# Mutating a nanobody against a UspA domain-containing protein

The target is a UspA domain-containing protein from Catellatospora chokoriensis.

Target sequence: MRGLRWKQCEQPVTALRRAAWHGYLAVIAGLAPALRDVSTPDEQVTAEFAALGAHLHVHAGLWGEDGLRLVAVAARADAMFVAGDRTGSMVLTRALARRLFILSRSTPTRSQGGEDRPRPSGAAG

Starting nanobody, numbered sequentially along the chain: DVQLVESGGGLVQPGGSLRLSCAASGRTDFIDWMGWFRQAPGKAREFVVAIDTNGDTKDAVSLEGRFTISRDNAKNTVYLQINSLRPEDTAVYYCASSVWLYSPKRPTEEDFDYWGQGTLVTVSS

Here is the predicted structure of the unmutated complex.
Amino acid sequence: MRGLRWKQCEQPVTALRRAAWHGYLAVIAGLAPALRDVSTPDEQVTAEFAALGAHLHVHAGLWGEDGLRLVAVAARADAMFVAGDRTGSMVLTRALARRLFILSRSTPTRSQGGEDRPRPSGAAG
Amino acid sequence: DVQLVESGGGLVQPGGSLRLSCAASGRTDFIDWMGWFRQAPGKAREFVVAIDTNGDTKDAVSLEGRFTISRDNAKNTVYLQINSLRPEDTAVYYCASSVWLYSPKRPTEEDFDYWGQGTLVTVSS
Repeated sequence: MRGLRWKQCEQPVTALRRAAWHGYLAVIAGLAPALRDVSTPDEQVTAEFAALGAHLHVHAGLWGEDGLRLVAVAARADAMFVAGDRTGSMVLTRALARRLFILSRSTPTRSQGGEDRPRPSGAAG
Repeated sequence: DVQLVESGGGLVQPGGSLRLSCAASGRTDFIDWMGWFRQAPGKAREFVVAIDTNGDTKDAVSLEGRFTISRDNAKNTVYLQINSLRPEDTAVYYCASSVWLYSPKRPTEEDFDYWGQGTLVTVSS
């Protein structure tokens, strides 16, 4: 928990990174362990998916197209779990964690006040 | 999970052509984008070209259309045709795949979830 001296207006990039970090933690500390342990009650896994989905939905606008994809992939992972495809659910859950981690350390992409760089690039980079 | 195996690398003369293959196996029902990166000695890995399940492609602008990707969905295999080979095309070529329904304007390594071990292409006179 942060102290009062750290509660100030955040730059749009910081809000993007913080929301992504919290989503990442929800996956690695909540959803993924619940999926990995086959003894976890189904309703607990469902609750982890619901919490993650709500978080991603609320913050999707910060991430642009990545936000829409995060919401969609989380819904697919949830649906796979409900259909009994636990392995497929876990594959998509790992992909969610990876993308959220990348976003949590990302440079600006044209979201909340970030700007495109004026430099052309034709190669991966 | 998904496994990618590249083949077709080798030694070629300038002006020649080469066809690389990348076969995917495992949970290939999650593969959305497949593509190629390359890494020349002492350089960062760079994006070359990618293709989705619908046949839509994304090319690195700097490659002047000398690289053509195609996909055989029945075999879960993509092919990279490299024409008019130049010494600067010497690199380890890596196949990569993504579980995202995502088409970034400038694909980077971070957009891909699974990677092959690479196949060496050497262009020398």

None of these binders was made or assayed, so all structures and binding effects are predictions.

## The CDR3 and CDR1 loops

The first candidate, W100P/L101F, alters CDR3, where W100 rests against the target's R69, L70, V73 and R99, and L101 forms a backbone hydrogen bond to target R69. The mutations are predicted to leave affinity lower than in the starting design. No reliable binding mode emerges. Proline removes a broad aromatic surface and constrains the backbone, either of which could unsettle the loop.

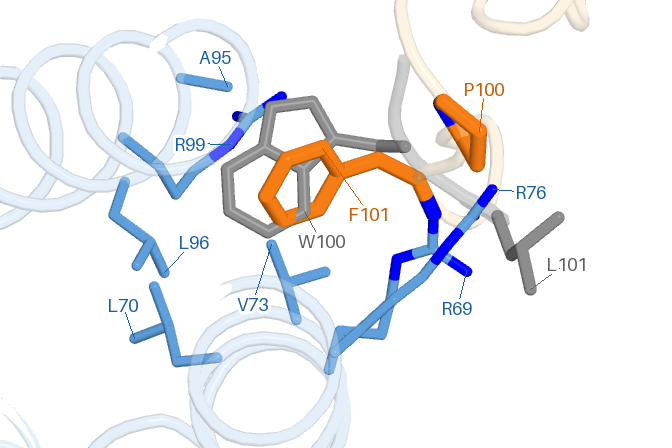
W100P/L101F near target R69, L70, V73 and R99, with old side chains gray, new ones orange and target residues blue. Each close-up shows one of several predicted models, with close polar atoms joined by dashes; the text follows the consensus of the predictions, so the two can differ.

F30M/Y102G changes a CDR1 residue nestled among target M80, G88, V91 and L92, and a CDR3 tyrosine lying against target D66 and R69. The pair is a predicted gain for binding and becomes the current lead. M30 fills the same hydrophobic patch, G102 only grazes target R69, and the binder shifts. Flexible methionine and tiny glycine may let the loops settle better, though their effects cannot be separated.

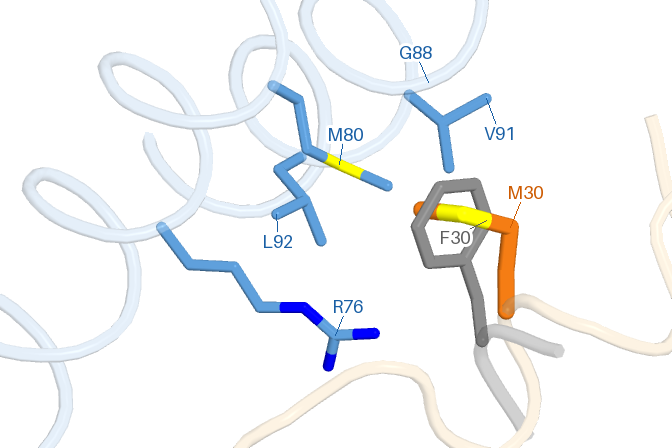
F30M beside target M80, G88, V91 and L92.

## The charged positions

Next comes L101F/D111L/F112L/D113Q, all in CDR3. L101 now contacts target A72 and R76, while D111 pairs with target R69 close to the like-charged D66. The backbone of F112 and the side chain of D113 both engage target R98. The variant is predicted to perform far worse than the current lead, and its placement is uncertain. Removing two acids that face arginines is a plausible cause.

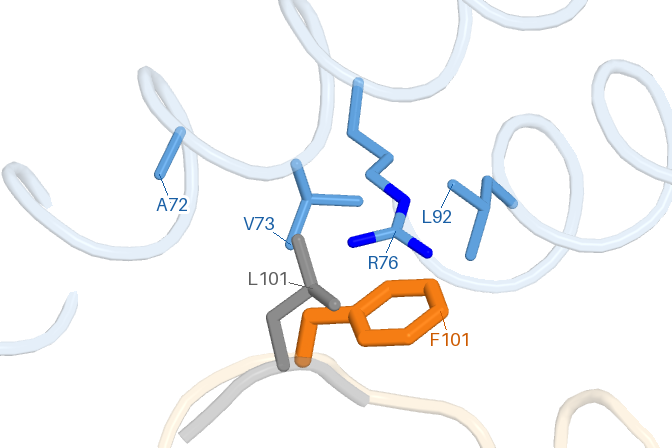
L101F with target A72, V73, R76 and L92.

In CDR3, K105G/R106G removes a lysine that brushes target E65 and an arginine with no lasting contact. This is predicted to weaken binding. The binder moves, and neither glycine engages the target consistently. The contacts explain little, but adjacent glycines may make the loop too floppy.

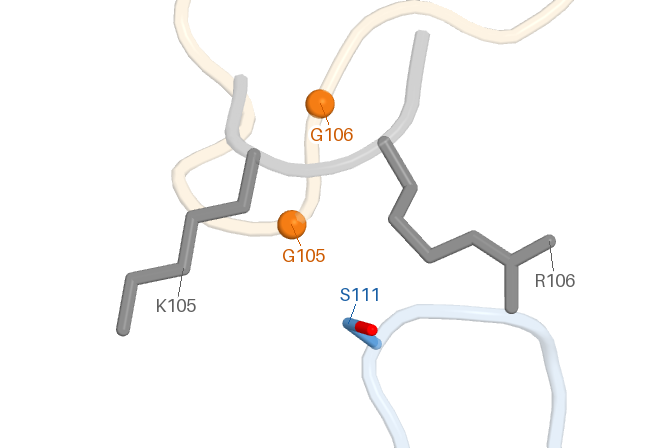
K105G/R106G near target S111, with the old binder overlaid on the new pose.

R27E/D113W replaces two salt-bridging residues: R27 in CDR1 pairs with target D85, and D113 with target R98. The variant's modelled hold on the target is much weaker, with no dependable pose. Glutamate would put a negative charge opposite an acid, and tryptophan cannot balance an arginine's charge.

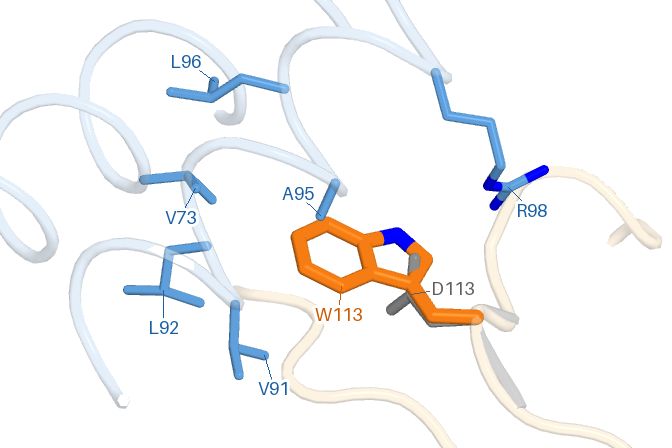
D113W near target A95 and R98, with the variant overlaid on the earlier design's pose.

G102L/D113I puts hydrophobic side chains where the binder skims target R69 and pairs with target R98. With both in place, it is predicted to underperform the current lead by a wide margin and finds no convincing orientation. The lost salt bridge may again be responsible, although leucine could also crowd position 102.

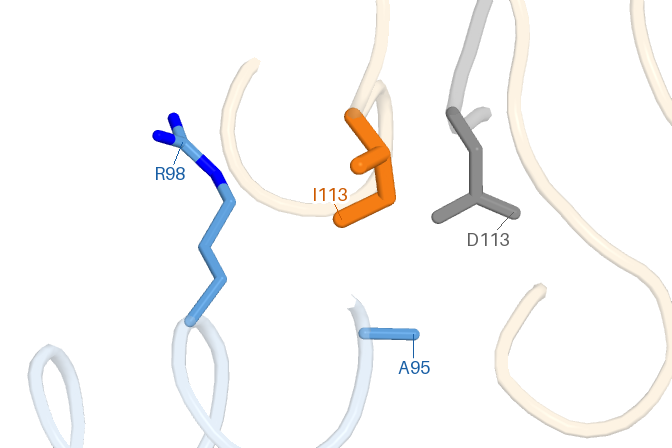
D113I beside target A95 and R98.

## CDR1 and the first half of CDR3

R27K/W100I changes the partner of target D85 and the tryptophan covering target R69, L70, V73 and R99. It would seem from the prediction that affinity falls sharply. The complex is too uncertain to assign contacts. Charge and hydrophobicity are preserved, which suggests that shape matters: lysine lacks arginine's forked tip, and isoleucine lacks tryptophan's flat ring.

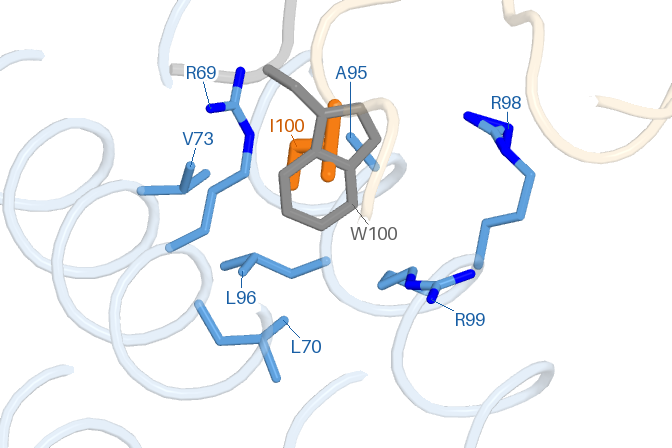
W100I with target R69, L70, V73 and R99.

In M30R/V99W/K105R/E110S, the first two positions meet the hydrophobic patch around target L92. K105 lightly touches target E65, while E110 lies against target I102 and bonds through its backbone to target R98. The combination is a large predicted loss for binding, leaving no trustworthy pose. A charge at position 30 and a bulky ring at 99 may both fit the patch poorly.

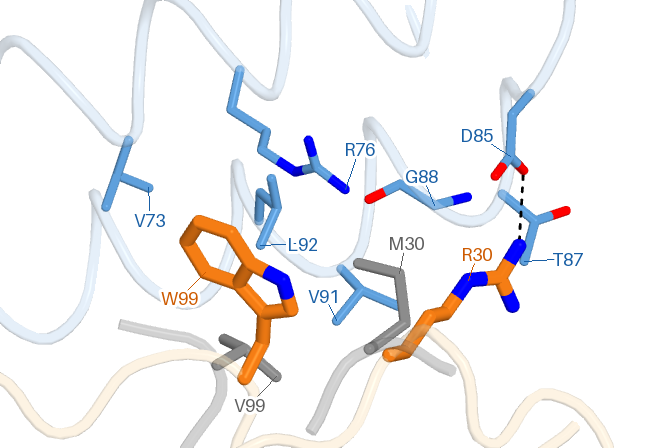
M30R/V99W near target G88, V91 and L92.

R27K/L101W/K105N/R106Y alters the salt bridge to target D85, the leucine against target A72 and R76, and two basic CDR3 residues with little or no contact. This candidate is computed to perform worse than the current lead. It binds in a different orientation, with K27 just reaching target R76, W101 grazing target R99, and neither N105 nor Y106 holding a contact. Losing the salt bridge and the leucine's packing probably contributes.

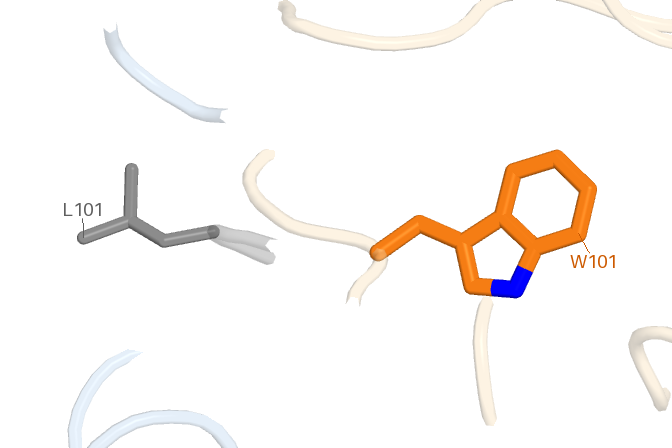
L101W, with the old binder overlaid on the new pose and no target residue close enough to draw.

## The second half of CDR3

D29E/L101M/T108V/E110F spans both loops. D29 in CDR1 sits near the like-charged target D85, L101 meets target A72 and R76, and T108 has no stable partner. E110 contacts target I102 and, through its backbone, R98. The mutations are predicted to strengthen binding, and this becomes the current lead.

In a shifted pose, F110 settles among target D66, R99, I102, L103 and P108, with backbone bonds to target R98 and R99. V108 leans on target R110, M101 stays against target R76, and E29 makes no steady contact. New hydrogen bonds link binder R27 to target T87, binder S98 to target R99, and binder R106 to target R110 through the backbone. The ring's fit into a partly hydrophobic site is an attractive explanation, but four mutations share the result.

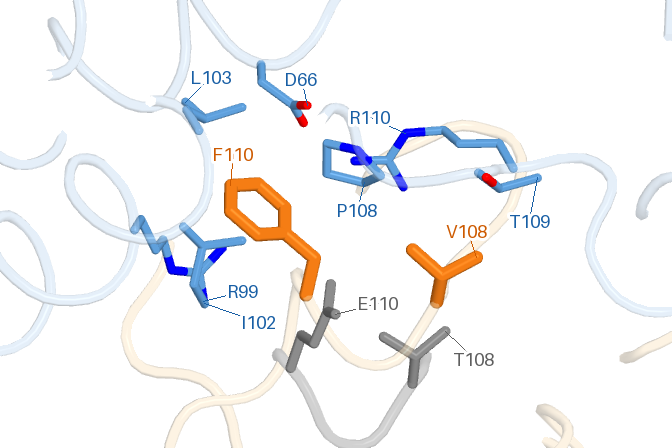
T108V/E110F with target D66, R99, I102, L103, P108 and R110.

R106K/F110S changes that ring and the arginine now bonded to and resting on target R110. The binder's predicted hold on the target is weaker. S110 keeps the backbone bonds but loses the packing, and K106 disengages. As the pose shifts, binder R27 loses its bond to target T87, and binder D111 and D113 lose salt bridges to target R110 and R99, respectively. The larger side chains probably help seat the whole loop.

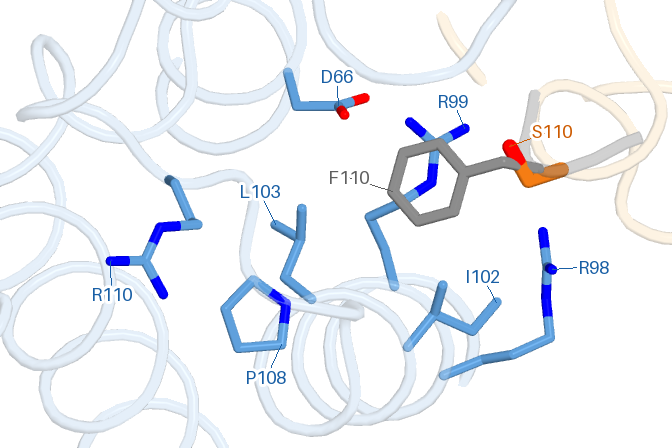
F110S near target R98, R99, I102, L103 and P108.

W100A/D111T replaces the tryptophan over target R69, L70, V73 and R99, and an aspartate that now pairs with target R110 and bonds through its backbone to target R99. With these in place, the binder is expected to fall far short of the current lead. It shifts, bringing A100 against target R76 and L92 and M101 against target R99, while T111 only skims target R69 and R99. The bonds from binder S98 and R106 disappear, as does F110's contact with target I102. Losing both a large ring and a salt bridge likely dislodges CDR3.

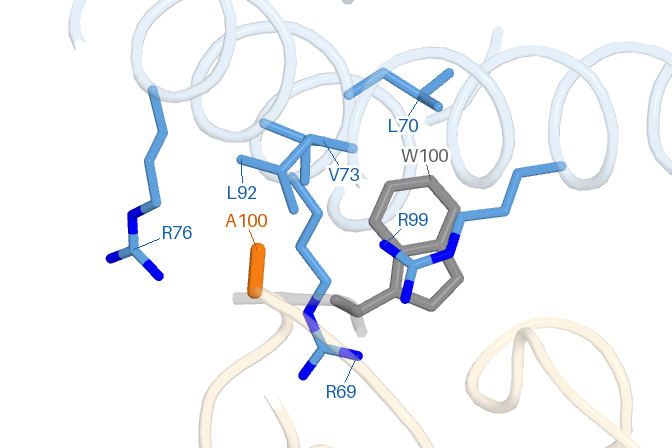
W100A with target R69, L70, V73, R76, L92 and R99.

R106I/D111E alters two binder residues that hold target R110. The prediction leaves affinity much lower. I106 has no lasting contact, and E111 pairs with target R69 instead, still close to target D66. The binder moves, and S98 loses its bond to target R99. Keeping the negative charge is not enough here, perhaps because glutamate is too long or because R106 is also needed.

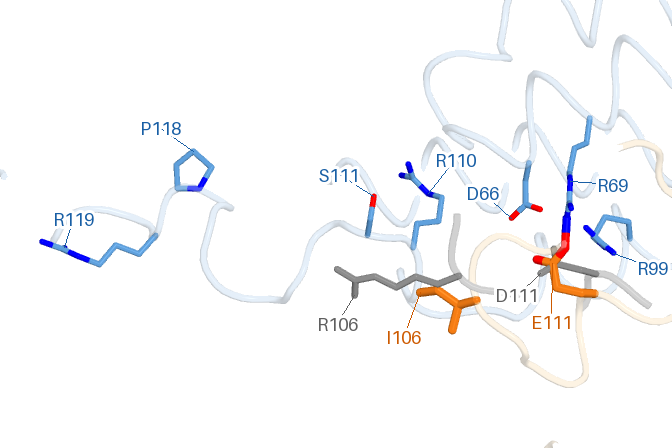
R106I/D111E near target D66, R69, R99 and R110.

## CDR1 and CDR3 together

In E29K/V99E/M101R/D111F, E29 has no steady partner, V99 touches target L92, M101 touches target R76, and D111 pairs with target R110. The set is a large computed loss for binding, with no well-defined complex. Likely liabilities include an acid against leucine, an arginine facing another arginine, and the missing salt bridge.

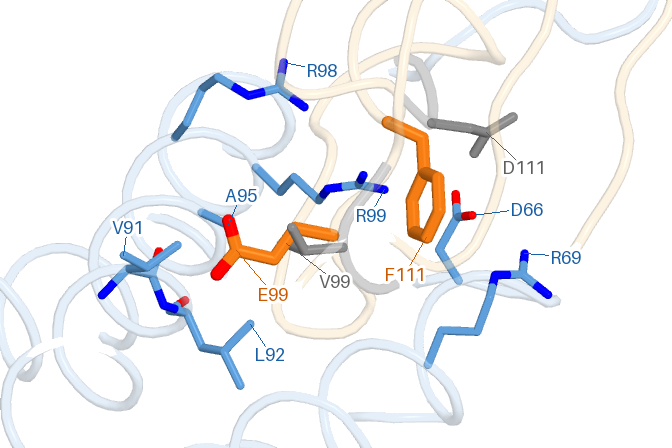
V99E/D111F near target D66, R69, L92 and R99, with the variant overlaid on the earlier design's pose.

E29D/V108I restores the original aspartate at an unengaged CDR1 position and enlarges the valine resting on target R110. The variant is predicted to perform better than the current lead and replaces it. I108 reaches target P108 as well as R110, and M101 gains a backbone bond to target R69, although W100 loses contact with target R99. D29 is back near the like-charged target D85, so isoleucine's extra packing seems the likelier source of the gain.

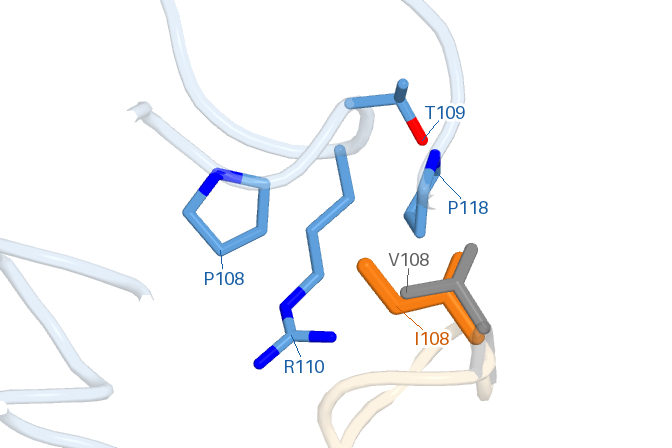
V108I beside target P108, T109 and R110, with the old binder overlaid on the new pose.

M30K/P104L/F110Q/D113N changes the methionine in the hydrophobic patch, a CDR3 proline against target R69, the ring beside target I102, and the aspartate pairing with target R98 and R99. This is predicted to weaken binding greatly, and no credible pose remains. Two hydrophobic anchors turn polar and an acid turns neutral, so several losses probably add up.

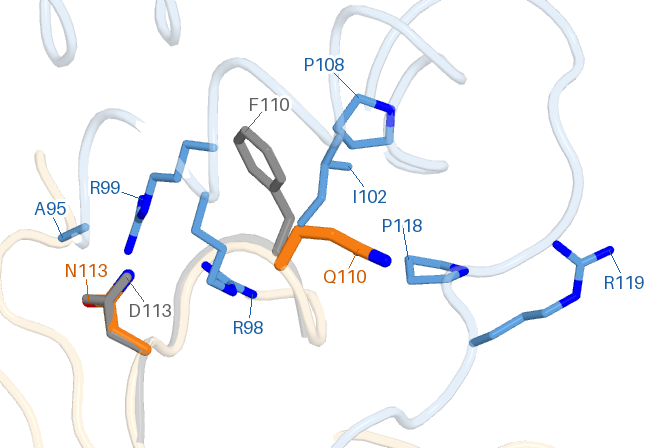
F110Q/D113N near target R98, R99, I102 and P108, with the variant overlaid on the earlier design's pose.

## The interface as a whole

The best design carries F30M/L101M/Y102G/T108I/E110F. It is predicted to bind far better than the starting nanobody, with moderate confidence in the modelled interface.

Final sequence: DVQLVESGGGLVQPGGSLRLSCAASGRTDMIDWMGWFRQAPGKAREFVVAIDTNGDTKDAVSLEGRFTISRDNAKNTVYLQINSLRPEDTAVYYCASSVWMGSPKRPIEFDFDYWGQGTLVTVSS

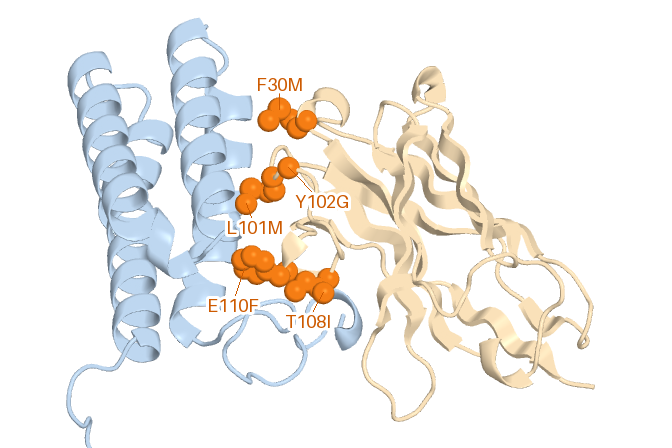
The final complex, with the target pale blue, the binder pale orange and side chains that differ from the start as orange spheres.

Because every candidate combines mutations, preferences at single positions are inferences. The predictions favor hydrophobic side chains in two areas. Binder M30 and V99 cover the helical patch around target L92. An aromatic ring at binder 110 fits beside target I102, L103 and P108, with isoleucine at binder 108 against the neighboring target loop. Between these areas, they favor keeping W100, which ends up against target R76, with flexible methionine at 101 and glycine at 102.

They also favor complementary charges on this arginine-rich surface: binder D113 for target R98 and R99, binder D111 for target R110, framework D1 for target R94, and binder R27 for target D85. Every candidate that replaces R27, W100, R106, D111 or D113 is predicted to bind less well, even with substitutions that keep the charge. The predictions argue against neutralizing those aspartates, shrinking the rings at 100 and 110, or placing charges in the hydrophobic patch.